# Nanobody substitutions against a ribbon-helix-helix domain-containing protein

The target is a ribbon-helix-helix domain-containing protein: MRGIDGNARHRQGVGSPRVDPFRRDFDMAQAGPVSRSVRLNGFATCLRLEVVYWRILERIAQANRCSVSAVLSYVDREVHLRHGGVRNFSGLVRVICVTWLQEARDVH

The starting nanobody, numbered sequentially rather than by an antibody scheme, is: QLQLVESGGGLVQAGGSMRLSCAASGSIFTFAEGWHRQAPGKQRELVAAINIGGTNYDDSVKGRFTISRDNTKNTVYLQMNSLKVEDTAVYYCARSFLGASRPRYWGQGTQVTVSS

The predicted pose of the binder on its target:
């Protein structure tokens, strides 16, 4: 499987050295799943996200001077109003977290 | 795609009042809207912001300026009272994706000139 060999996917120059996708400062614990109860659209539901996304949600909440629950409730309400809902809310939340980091331009 | 159009700027005497409007066309997924200003030779600075957690004002305008939103018109307002000569600047409305520190969407700006 060429997909598991990072060399074919890293086109950084002629004879580029292999880049370890798990740099020594990479924290595997951030990939750990965490479930939390959240109120979405009037119903309590269980939302399962990896630790890294809960941490990003905390940063979004801090930037907006509100709670993580308020961020998630806002996202849920807006997706219903603008798009009629979404089948995979946790997937939407992950995309929003990544998009927020890209907009912040503070991805160190 | 989102476009922001400011209106309501102009010339006003010190002590006077003025209301700026920022109408948005298009639909984007945002929490935060704000007003920034830039005086000649100075860096652009945040004046007022509104998000789901409330409002936030620069200390120089607290008590004089009020930001508000009309969701039915997709419009954000800046009510400016007790205007001072030092409030003279180009005022820009801005929106950021979910309160990101750098707004992605900017209006073209409206000049506010406060004369003594």
């Amino acid at each position: 499987m060429r997909g598991i060999d990072g060399n074919a996917r890293h086109r950084q120059g002629v004879g580029s050295p292999r880049v370890d996708p798990f740099r020594r400062d990479f924290d595997m614990a951030q990939a750990g799943p965490v479930s939390r109860s959240v109120r979405l659209n009037g119903f309590a539901t269980c939302l399962r996200l990896e630790v890294v996304y809960w941490r990003i949600l905390e940063r979004i909440a801090q930037a907006n001077r509100c709670s993580v629950s308020a961020v998630l409730s806002y996202v849920d309400r807006e997706v219903h109003l603008r798009h009629g809902g979404v089948r995979n809310f946790s997937g939407l939340v992950r995309v929003i977290c990544v998009t927020w980091l890209q907009e912040a331009r503070d991805v160190h | 795609q989102l476009q922001l159009v400011e209106s309501g700027g102009g010339l006003v005497q010190a002590g006077g009042s003025m209301r700026l409007s920022c109408a948005a066309s298009g639909s984007i997924f945002t929490f935060a809207e704000g007003w920034h200003r830039q005086a000649p030779g100075k860096q652009r600075e945040l004046v007022a912001a509104i998000n789901i957690g409330g409002t936030n004002y620069d200390d120089s305008v607290k008590g004089r300026f009020t930001i508000s939103r009309d969701n039915t018109k997709n419009t954000v307002y800046l009510q400016m009272n007790s205007l001072k000569v030092e409030d003279t600047a180009v005022y820009y409305c801005a929106r950021s994706f979910l309160g990101a520190s750098r707004p992605r969407y900017w209006g073209q700006g409206t000049q506010v000139t406060v004369s003594s």

All structures and binding effects described here are computed, and would need experiments to confirm them.

Round 1. The starting design is the first template, the best design so far, and it receives I52->M + L98->I. Binder I52 in CDR2 rests against target C66, A70, V71 and Y74, while L98 in CDR3 touches target I60 and hydrogen-bonds through its backbone to N64 and W100. What the pair does, basically, is cut predicted binding sharply, so it is dropped. The variant has no reliable modelled placement. A longer chain at 52 or branching near the backbone at 98 may fit poorly.

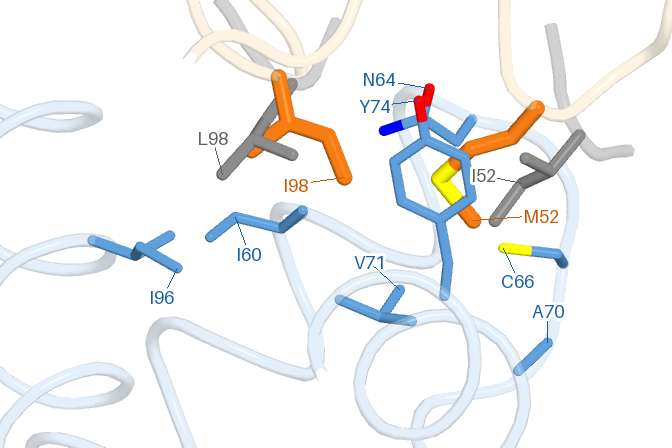
I52->M + L98->I, with old side chains gray, new ones orange and target residues blue, including I60, N64, C66 and Y74. Only one of the repeated predictions is pictured each time, with dashes for its possible hydrogen bonds; the text follows the consensus of the predictions, so the two can differ.

Round 2. F29->Y + F97->W alters two aromatic rings. Binder F29 in CDR1 lies against target E78 and I96, and F97 in CDR3 against target I96, T99, W100 and E103. For binding to the target, the pair is predicted to be harmful, and the template stays. No dependable pose emerges. Both replacements add bulk and a polar group, which the largely nonpolar surface around target I96 may not accommodate.

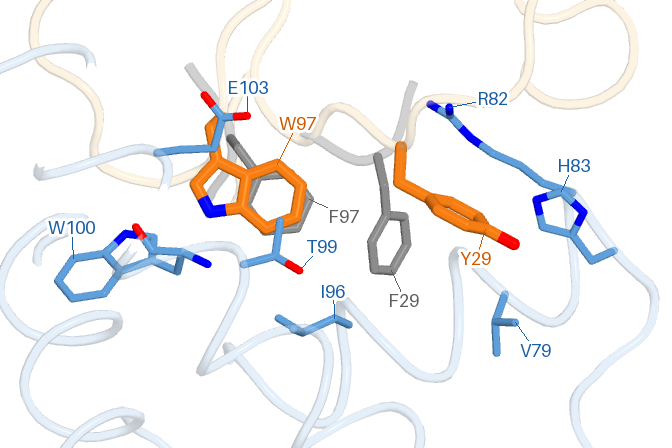
F29->Y + F97->W beside target R82, I96, T99, W100 and E103.

Round 3. In I28->H + A100->M, the binder's I28 starts with a backbone hydrogen bond to target R82, and its A100 sits against target W100, E103 and A104. For this binder, the pair is roughly neutral in predicted binding and is not adopted. Neither new residue keeps a stable contact, and binder L98 loses its backbone hydrogen bonds. New contacts may compensate: binder F31 and the F97 backbone engage target W100, and L98 reaches target A104.

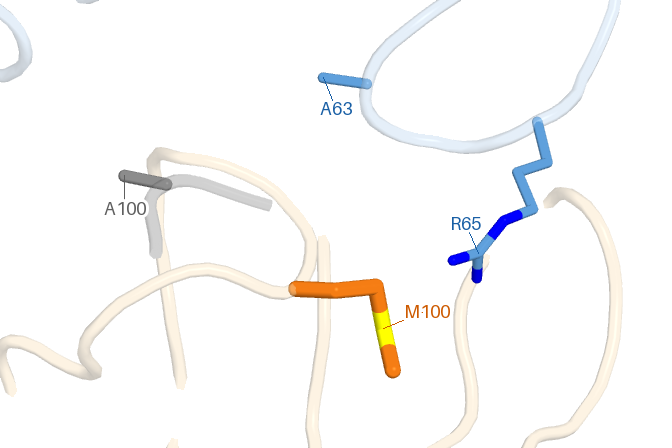
A100->M near target A63 and R65, with the old binder superimposed on the new pose.

Round 4. L98->M + G99->Q changes neighbours in CDR3. Binder L98 engages target I60, N64 and W100, while G99 only grazes target A63, N64 and W100. The variant's predicted grip on the target loosens, and the template stands. Its placement is uncertain. Glycine may provide a backbone shape or clearance that glutamine cannot, though the methionine could also be responsible.

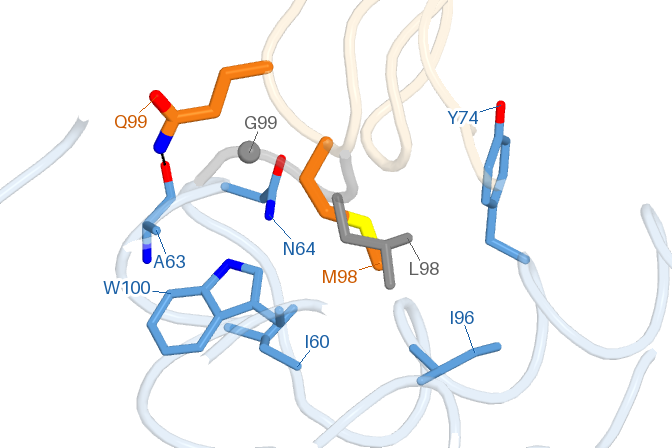
L98->M + G99->Q with target I60, A63, N64 and W100.

Round 5. F97->Y + R102->K is chemically conservative. Binder F97 lies along the target helix from I96 to E103, and binder R102 has no lasting partner. The consequence is that predicted binding worsens, so neither is kept. No trustworthy pose shows why. Burying a tyrosine hydroxyl without a hydrogen-bond partner is costly, which would fit round 2, but neither round isolates position 97.

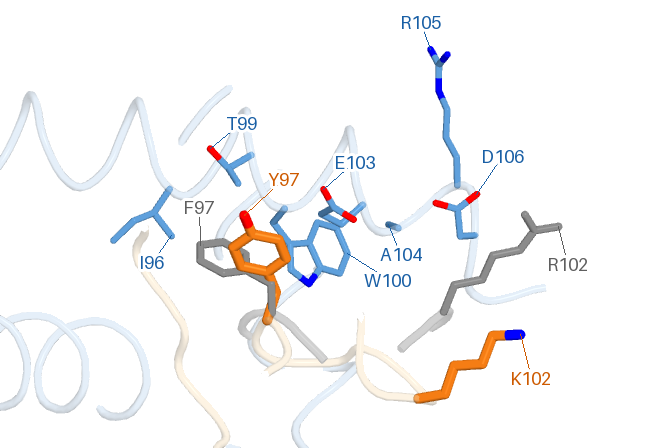
F97->Y + R102->K with target I96, W100, E103 and D106.

Round 6. I28->P + L98->D replaces binder residues whose backbones hydrogen-bond to the target, I28 to R82 and L98 to N64 and W100. Predicted affinity goes down, and the template is retained. The variant cannot be placed with confidence. Proline restricts the backbone and lacks an amide hydrogen, while aspartate would bring a charge beside nonpolar target I60, so either could be the cause.

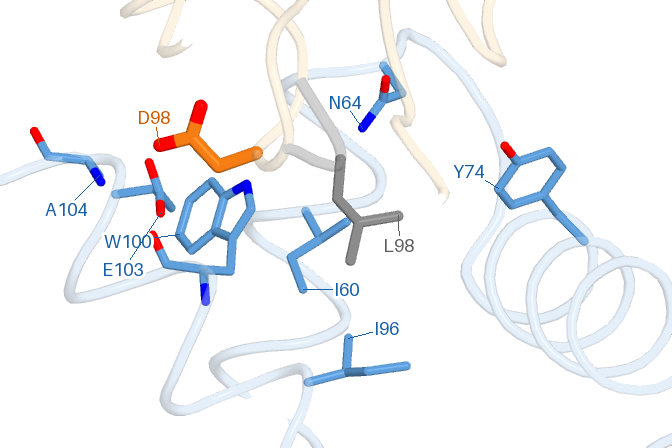
L98->D near target I60, N64, Y74 and W100, with the variant superimposed on the template's pose.

Round 7. F31->W is a single substitution in CDR1, where the binder's phenylalanine leans on target Y74. What it does, basically, is reduce predicted binding, so F31 stays. Here the effect belongs to one position, although there is no convincing pose to inspect. The larger indole ring may need more room than the space beside Y74 offers.

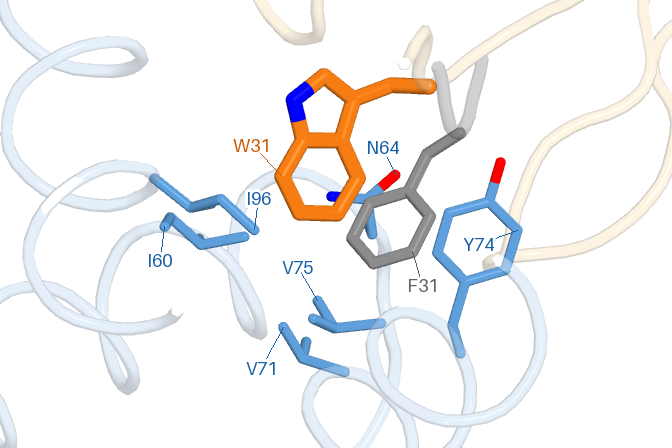
F31->W among target I60, V71, Y74, V75 and I96.

Round 8. F31->L + R104->I replaces the same binder ring next to target Y74, along with the CDR3 arginine that lies against target E103 and forms a salt bridge with it. For binding, the computed effect is harmful, and the pair is set aside. The new contacts are unresolved. Leucine gives up the aromatic face and isoleucine cannot pair with a charge, and either loss might matter.

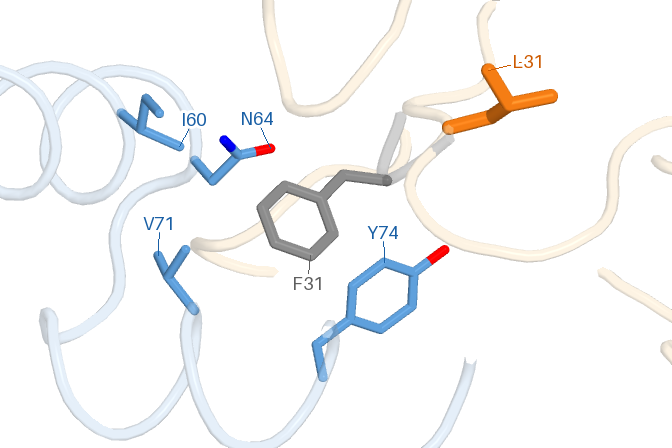
F31->L near target I60, N64, V71 and Y74, with the variant overlaid on the template's pose.

Round 9. I52->L moves a branch point in the binder side chain that touches target C66, A70, V71 and Y74. For this binder, the substitution is predicted to help, and the variant becomes the template. L52 trades target A70 for N64 and keeps the other partners, while binder F29 gains target L92. Leucine preserves size and nonpolar character, so the benefit may come from a small adjustment in seating.

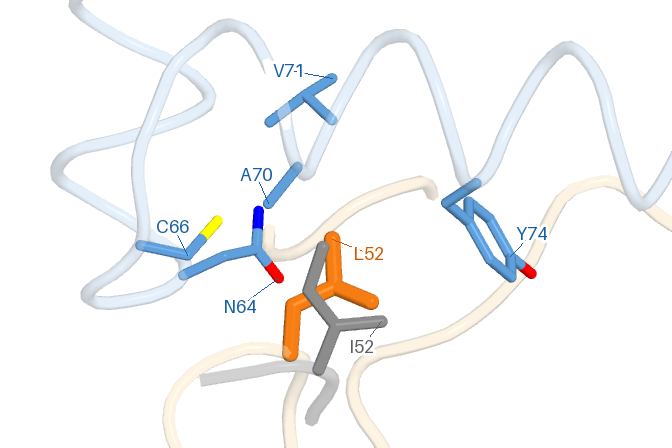
I52->L against target N64, C66, A70, V71 and Y74.

Round 10. L98->V + G99->I puts beta-branched residues side by side in CDR3. In this template, L98 touches target Y74 and keeps its backbone bonds to N64 and W100, while G99 skims target A63, N64 and W100. The modelled grip loosens greatly, and the pair is discarded. No clear pose results. Branching so near the main chain could keep the loop from the shape those bonds require.

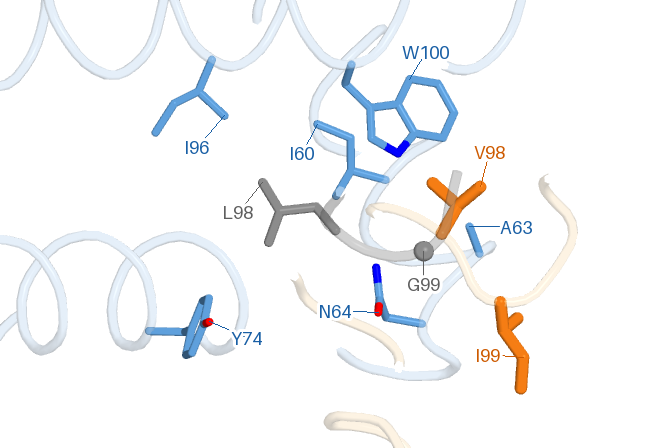
L98->V + G99->I near target A63, N64, Y74 and W100, with the variant overlaid on the template's pose.

Round 11. L52->I + R104->N replaces the binder leucine that meets target N64, C66, V71 and Y74, and the arginine paired with target E103. The consequence is that predicted binding roughly holds, so the template keeps L52 and R104. The pose shifts, with I52 adding target A70 and N104 hardly reaching E103. Binder F29 trades target L92 for Y74, and F31 gains target I60 and V71, while binder N51 and G53 lose their hold on target N64. The new packing may offset the losses.

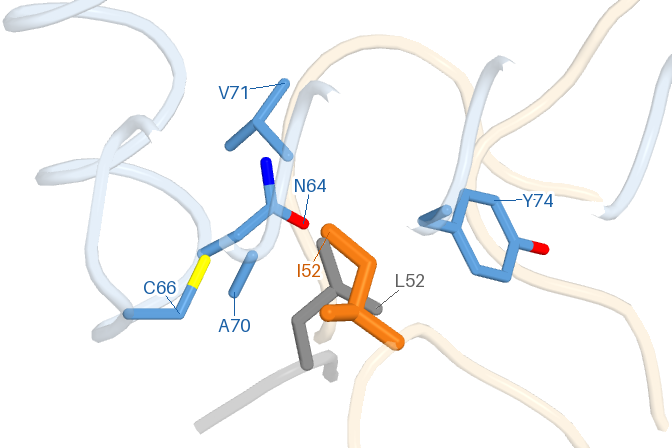
L52->I with target N64, C66, A70, V71 and Y74.

Round 12. G99->N + S101->Y enlarges two lightly engaged CDR3 residues. G99 brushes target A63, N64 and W100, and S101 just reaches target V107. Predicted affinity falls steeply, and the template is unchanged. The variant has no settled placement. Every replacement of G99 so far accompanies a decline, suggesting that the loop needs glycine, although each comes with a second substitution.

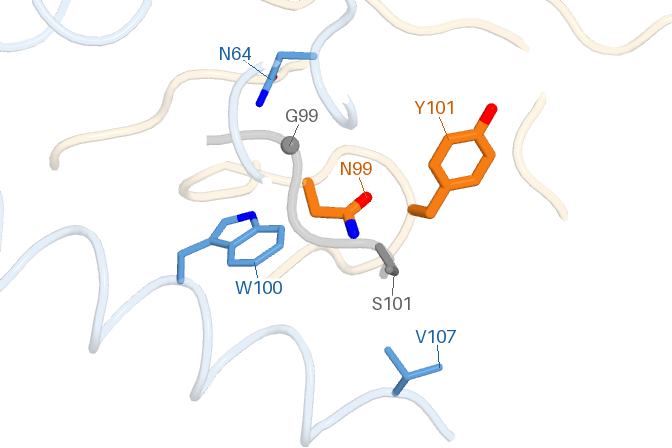
G99->N + S101->Y with target N64, W100 and V107.

Round 13. T30->G + N51->M spans CDR1 and CDR2. Binder T30 makes only glancing contact with target Y74, and N51 rests on target N64. What the pair does is boost predicted binding, and both enter the template. The G30 backbone hydrogen-bonds to Y74, and M51 lies across target N64 and R65. Binder S27 gains a hydrogen bond to target R82, F29 trades target L92 for R82, and L98 regains target I60, while F31 leaves Y74. Glycine may let CDR1 settle closer and methionine may extend the packing, but their shares cannot be separated.

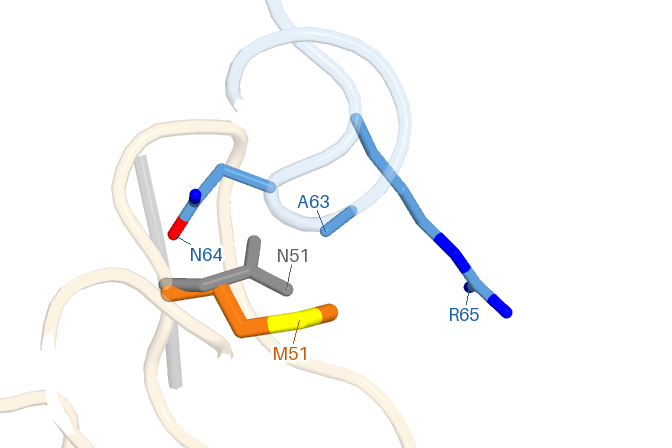
N51->M beside target A63, N64 and R65.

Round 14. R104->N now comes alone, replacing the binder's salt-bridge partner for target E103. For binding, it is predicted to be very harmful, so R104 stays. N104 still hydrogen-bonds to E103 and binder A100 gains target A104, but S27 and F29 lose their newly gained contacts with target R82. The charge pair may steady this particular pose. That would fit round 11, where the same substitution is tolerated alongside L52->I, on another template and in a shifted pose.

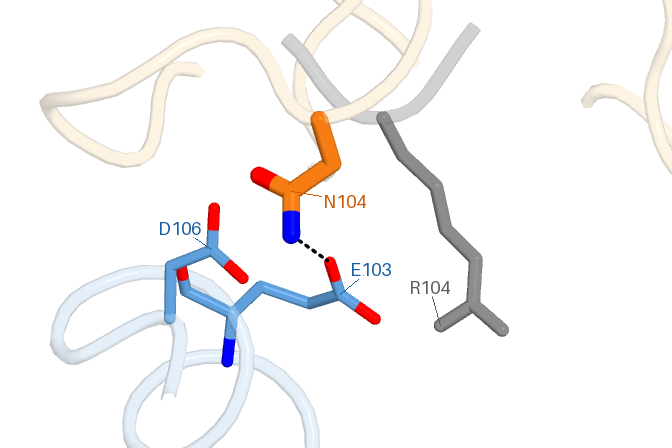
R104->N beside target E103 and D106.

Round 15. A100->W + R102->F brings aromatic rings into CDR3. Binder A100 sits against target W100 and E103, and R102 grazes target D106. For this binder, the pair severely hinders predicted binding and is dropped. The new tryptophan scarcely meets the target's W100, and F102 finds no stable partner. The pose shifts, costing S27 and F29 contacts with target R82 and bringing binder R69 near that like charge. Bulk in CDR3 may displace the binder, a cost that new packing by its F31 and L98 apparently cannot repay.

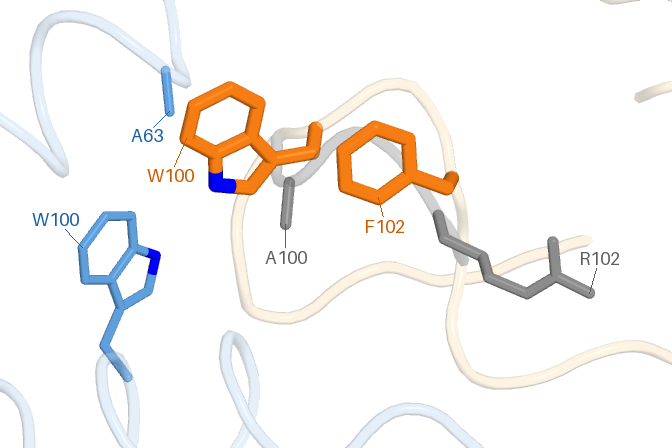
A100->W + R102->F near target A63 and W100, with the old binder superimposed on the new pose.

Round 16. S27->W + F29->M remodels CDR1. Binder S27 hydrogen-bonds to target R82 through both backbone and side chain, and F29 nestles among target V75, E78, R82 and I96. The predicted grip loosens, and the template stands. W27 lies against E78 and R82 and hydrogen-bonds to E78, while M29 keeps only V75 and I96. The added tryptophan surface probably fails to replace the bonds to R82 and the phenyl ring's broader reach.

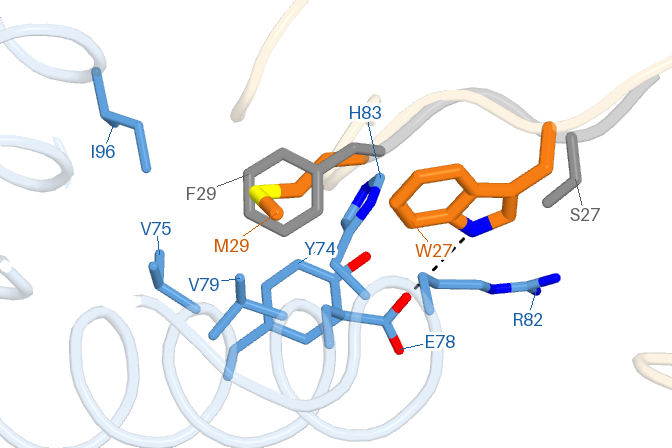
S27->W + F29->M with target V75, E78, R82 and I96.

Round 17. F29->D + N56->D puts acidic residues near target arginines. Binder F29 contacts target V75, E78, R82 and I96, and N56 in CDR2 hydrogen-bonds to target R65. The consequence is that predicted binding worsens, so neither is kept. D56 lies against R65 and forms a salt bridge, but D29 retains only a faint contact with R82. Losing the ring's packing, and adding a negative charge near E78, plausibly outweighs the new charge pair.

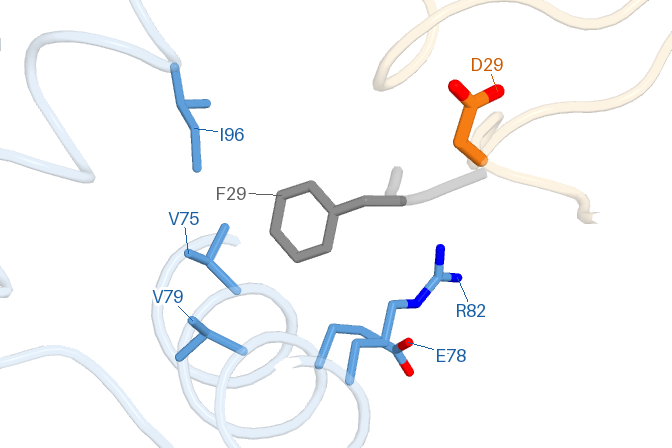
F29->D among target V75, E78, V79, R82 and I96.

Round 18. L52->I + A100->S restores isoleucine where binder L52 meets target N64, C66, V71 and Y74, and adds a hydroxyl where A100 meets target W100 and E103. Predicted affinity goes up, and this variant becomes the template. I52 adds target A70, S100 keeps only target W100, and binder F29 gains target V79. Since leucine is preferred in round 9, the gain may reflect the serine, or a preference at 52 that changes with neighbouring M51. The contacts do not settle which.

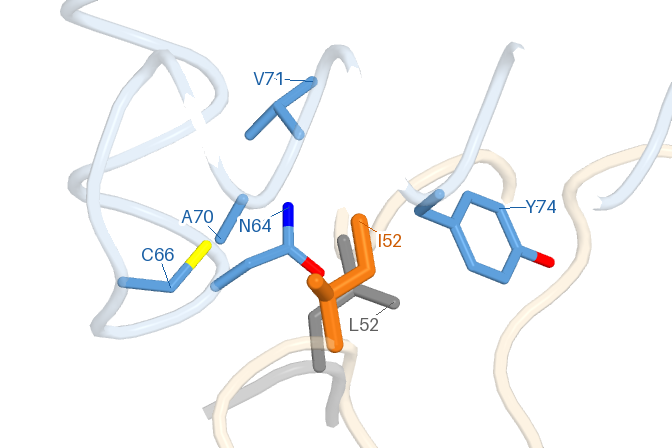
L52->I against target N64, C66, A70, V71 and Y74.

Round 19. I28->Q + G53->D changes binder I28, now only brushing target R82, and G53 in CDR2, whose backbone hydrogen-bonds to that of target N64. What the pair does is greatly reduce predicted binding, so the template stays. Q28 has no lasting contact, and D53 loses the bond and merely grazes target C66. Hydrogen bonds from binder S27 to target R82 and from N56 to target R65 also vanish. Binder Y105 gains target E103, but binder R69 approaches the like-charged R82. A side chain at 53 may prevent the backbones from meeting.

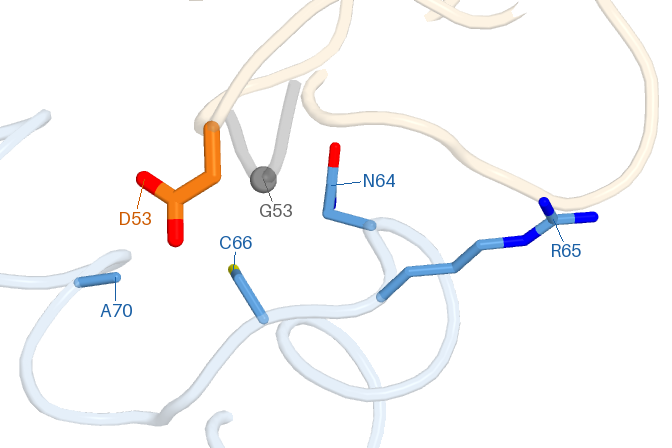
G53->D beside target N64, R65, C66 and A70.

The best design overall comes from round 18 and carries T30->G + N51->M + A100->S, with position 52 back at isoleucine. Its predicted binding is far better than that of the starting design, and its interface is modelled with moderate confidence.

Its sequence is: QLQLVESGGGLVQAGGSMRLSCAASGSIFGFAEGWHRQAPGKQRELVAAIMIGGTNYDDSVKGRFTISRDNTKNTVYLQMNSLKVEDTAVYYCARSFLGSSRPRYWGQGTQVTVSS

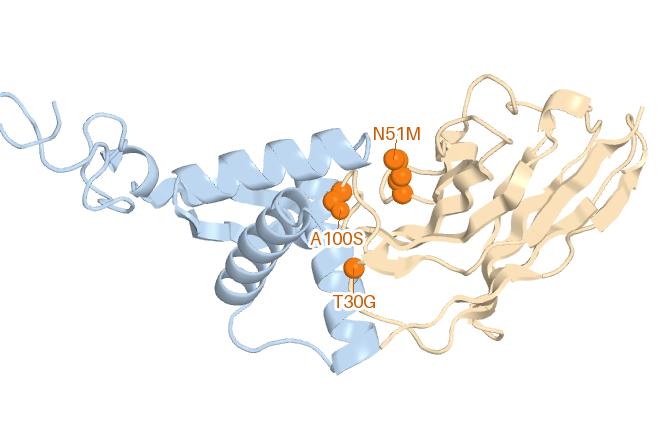
The whole final complex, with the target pale blue, the binder pale orange and side chains that differ from the start as orange spheres.

The predictions favor a binder that covers this target's helices with nonpolar side chains of closely matched size. That means phenylalanine at 29 against target E78, V79, R82 and I96, phenylalanine at 97 along target I96 to E103, and leucine at 98 against target I60 and Y74. Position 52 takes isoleucine or leucine beside target C66, V71 and Y74, depending on context. The evidence for 29, 97 and 98 comes only from paired substitutions.

Around that core, the predictions favor polar anchors: binder S27 with target R82, N56 with target R65, and a positive R104 with target E103. Backbone hydrogen bonds complete the set, from binder G53 to target N64 and from L98 to target N64 and W100. Glycine at 30 and methionine at 51 are favored together, and a small residue at 100 suits the pose.

The predictions disfavor tryptophan at binder position 31 and, in the later pose, asparagine in place of R104. With less certainty, they also argue against replacing the glycines at 53 and 99, putting aspartate at 29 or 98, introducing beta-branching at 98, or placing larger aromatic groups at 97 and 100.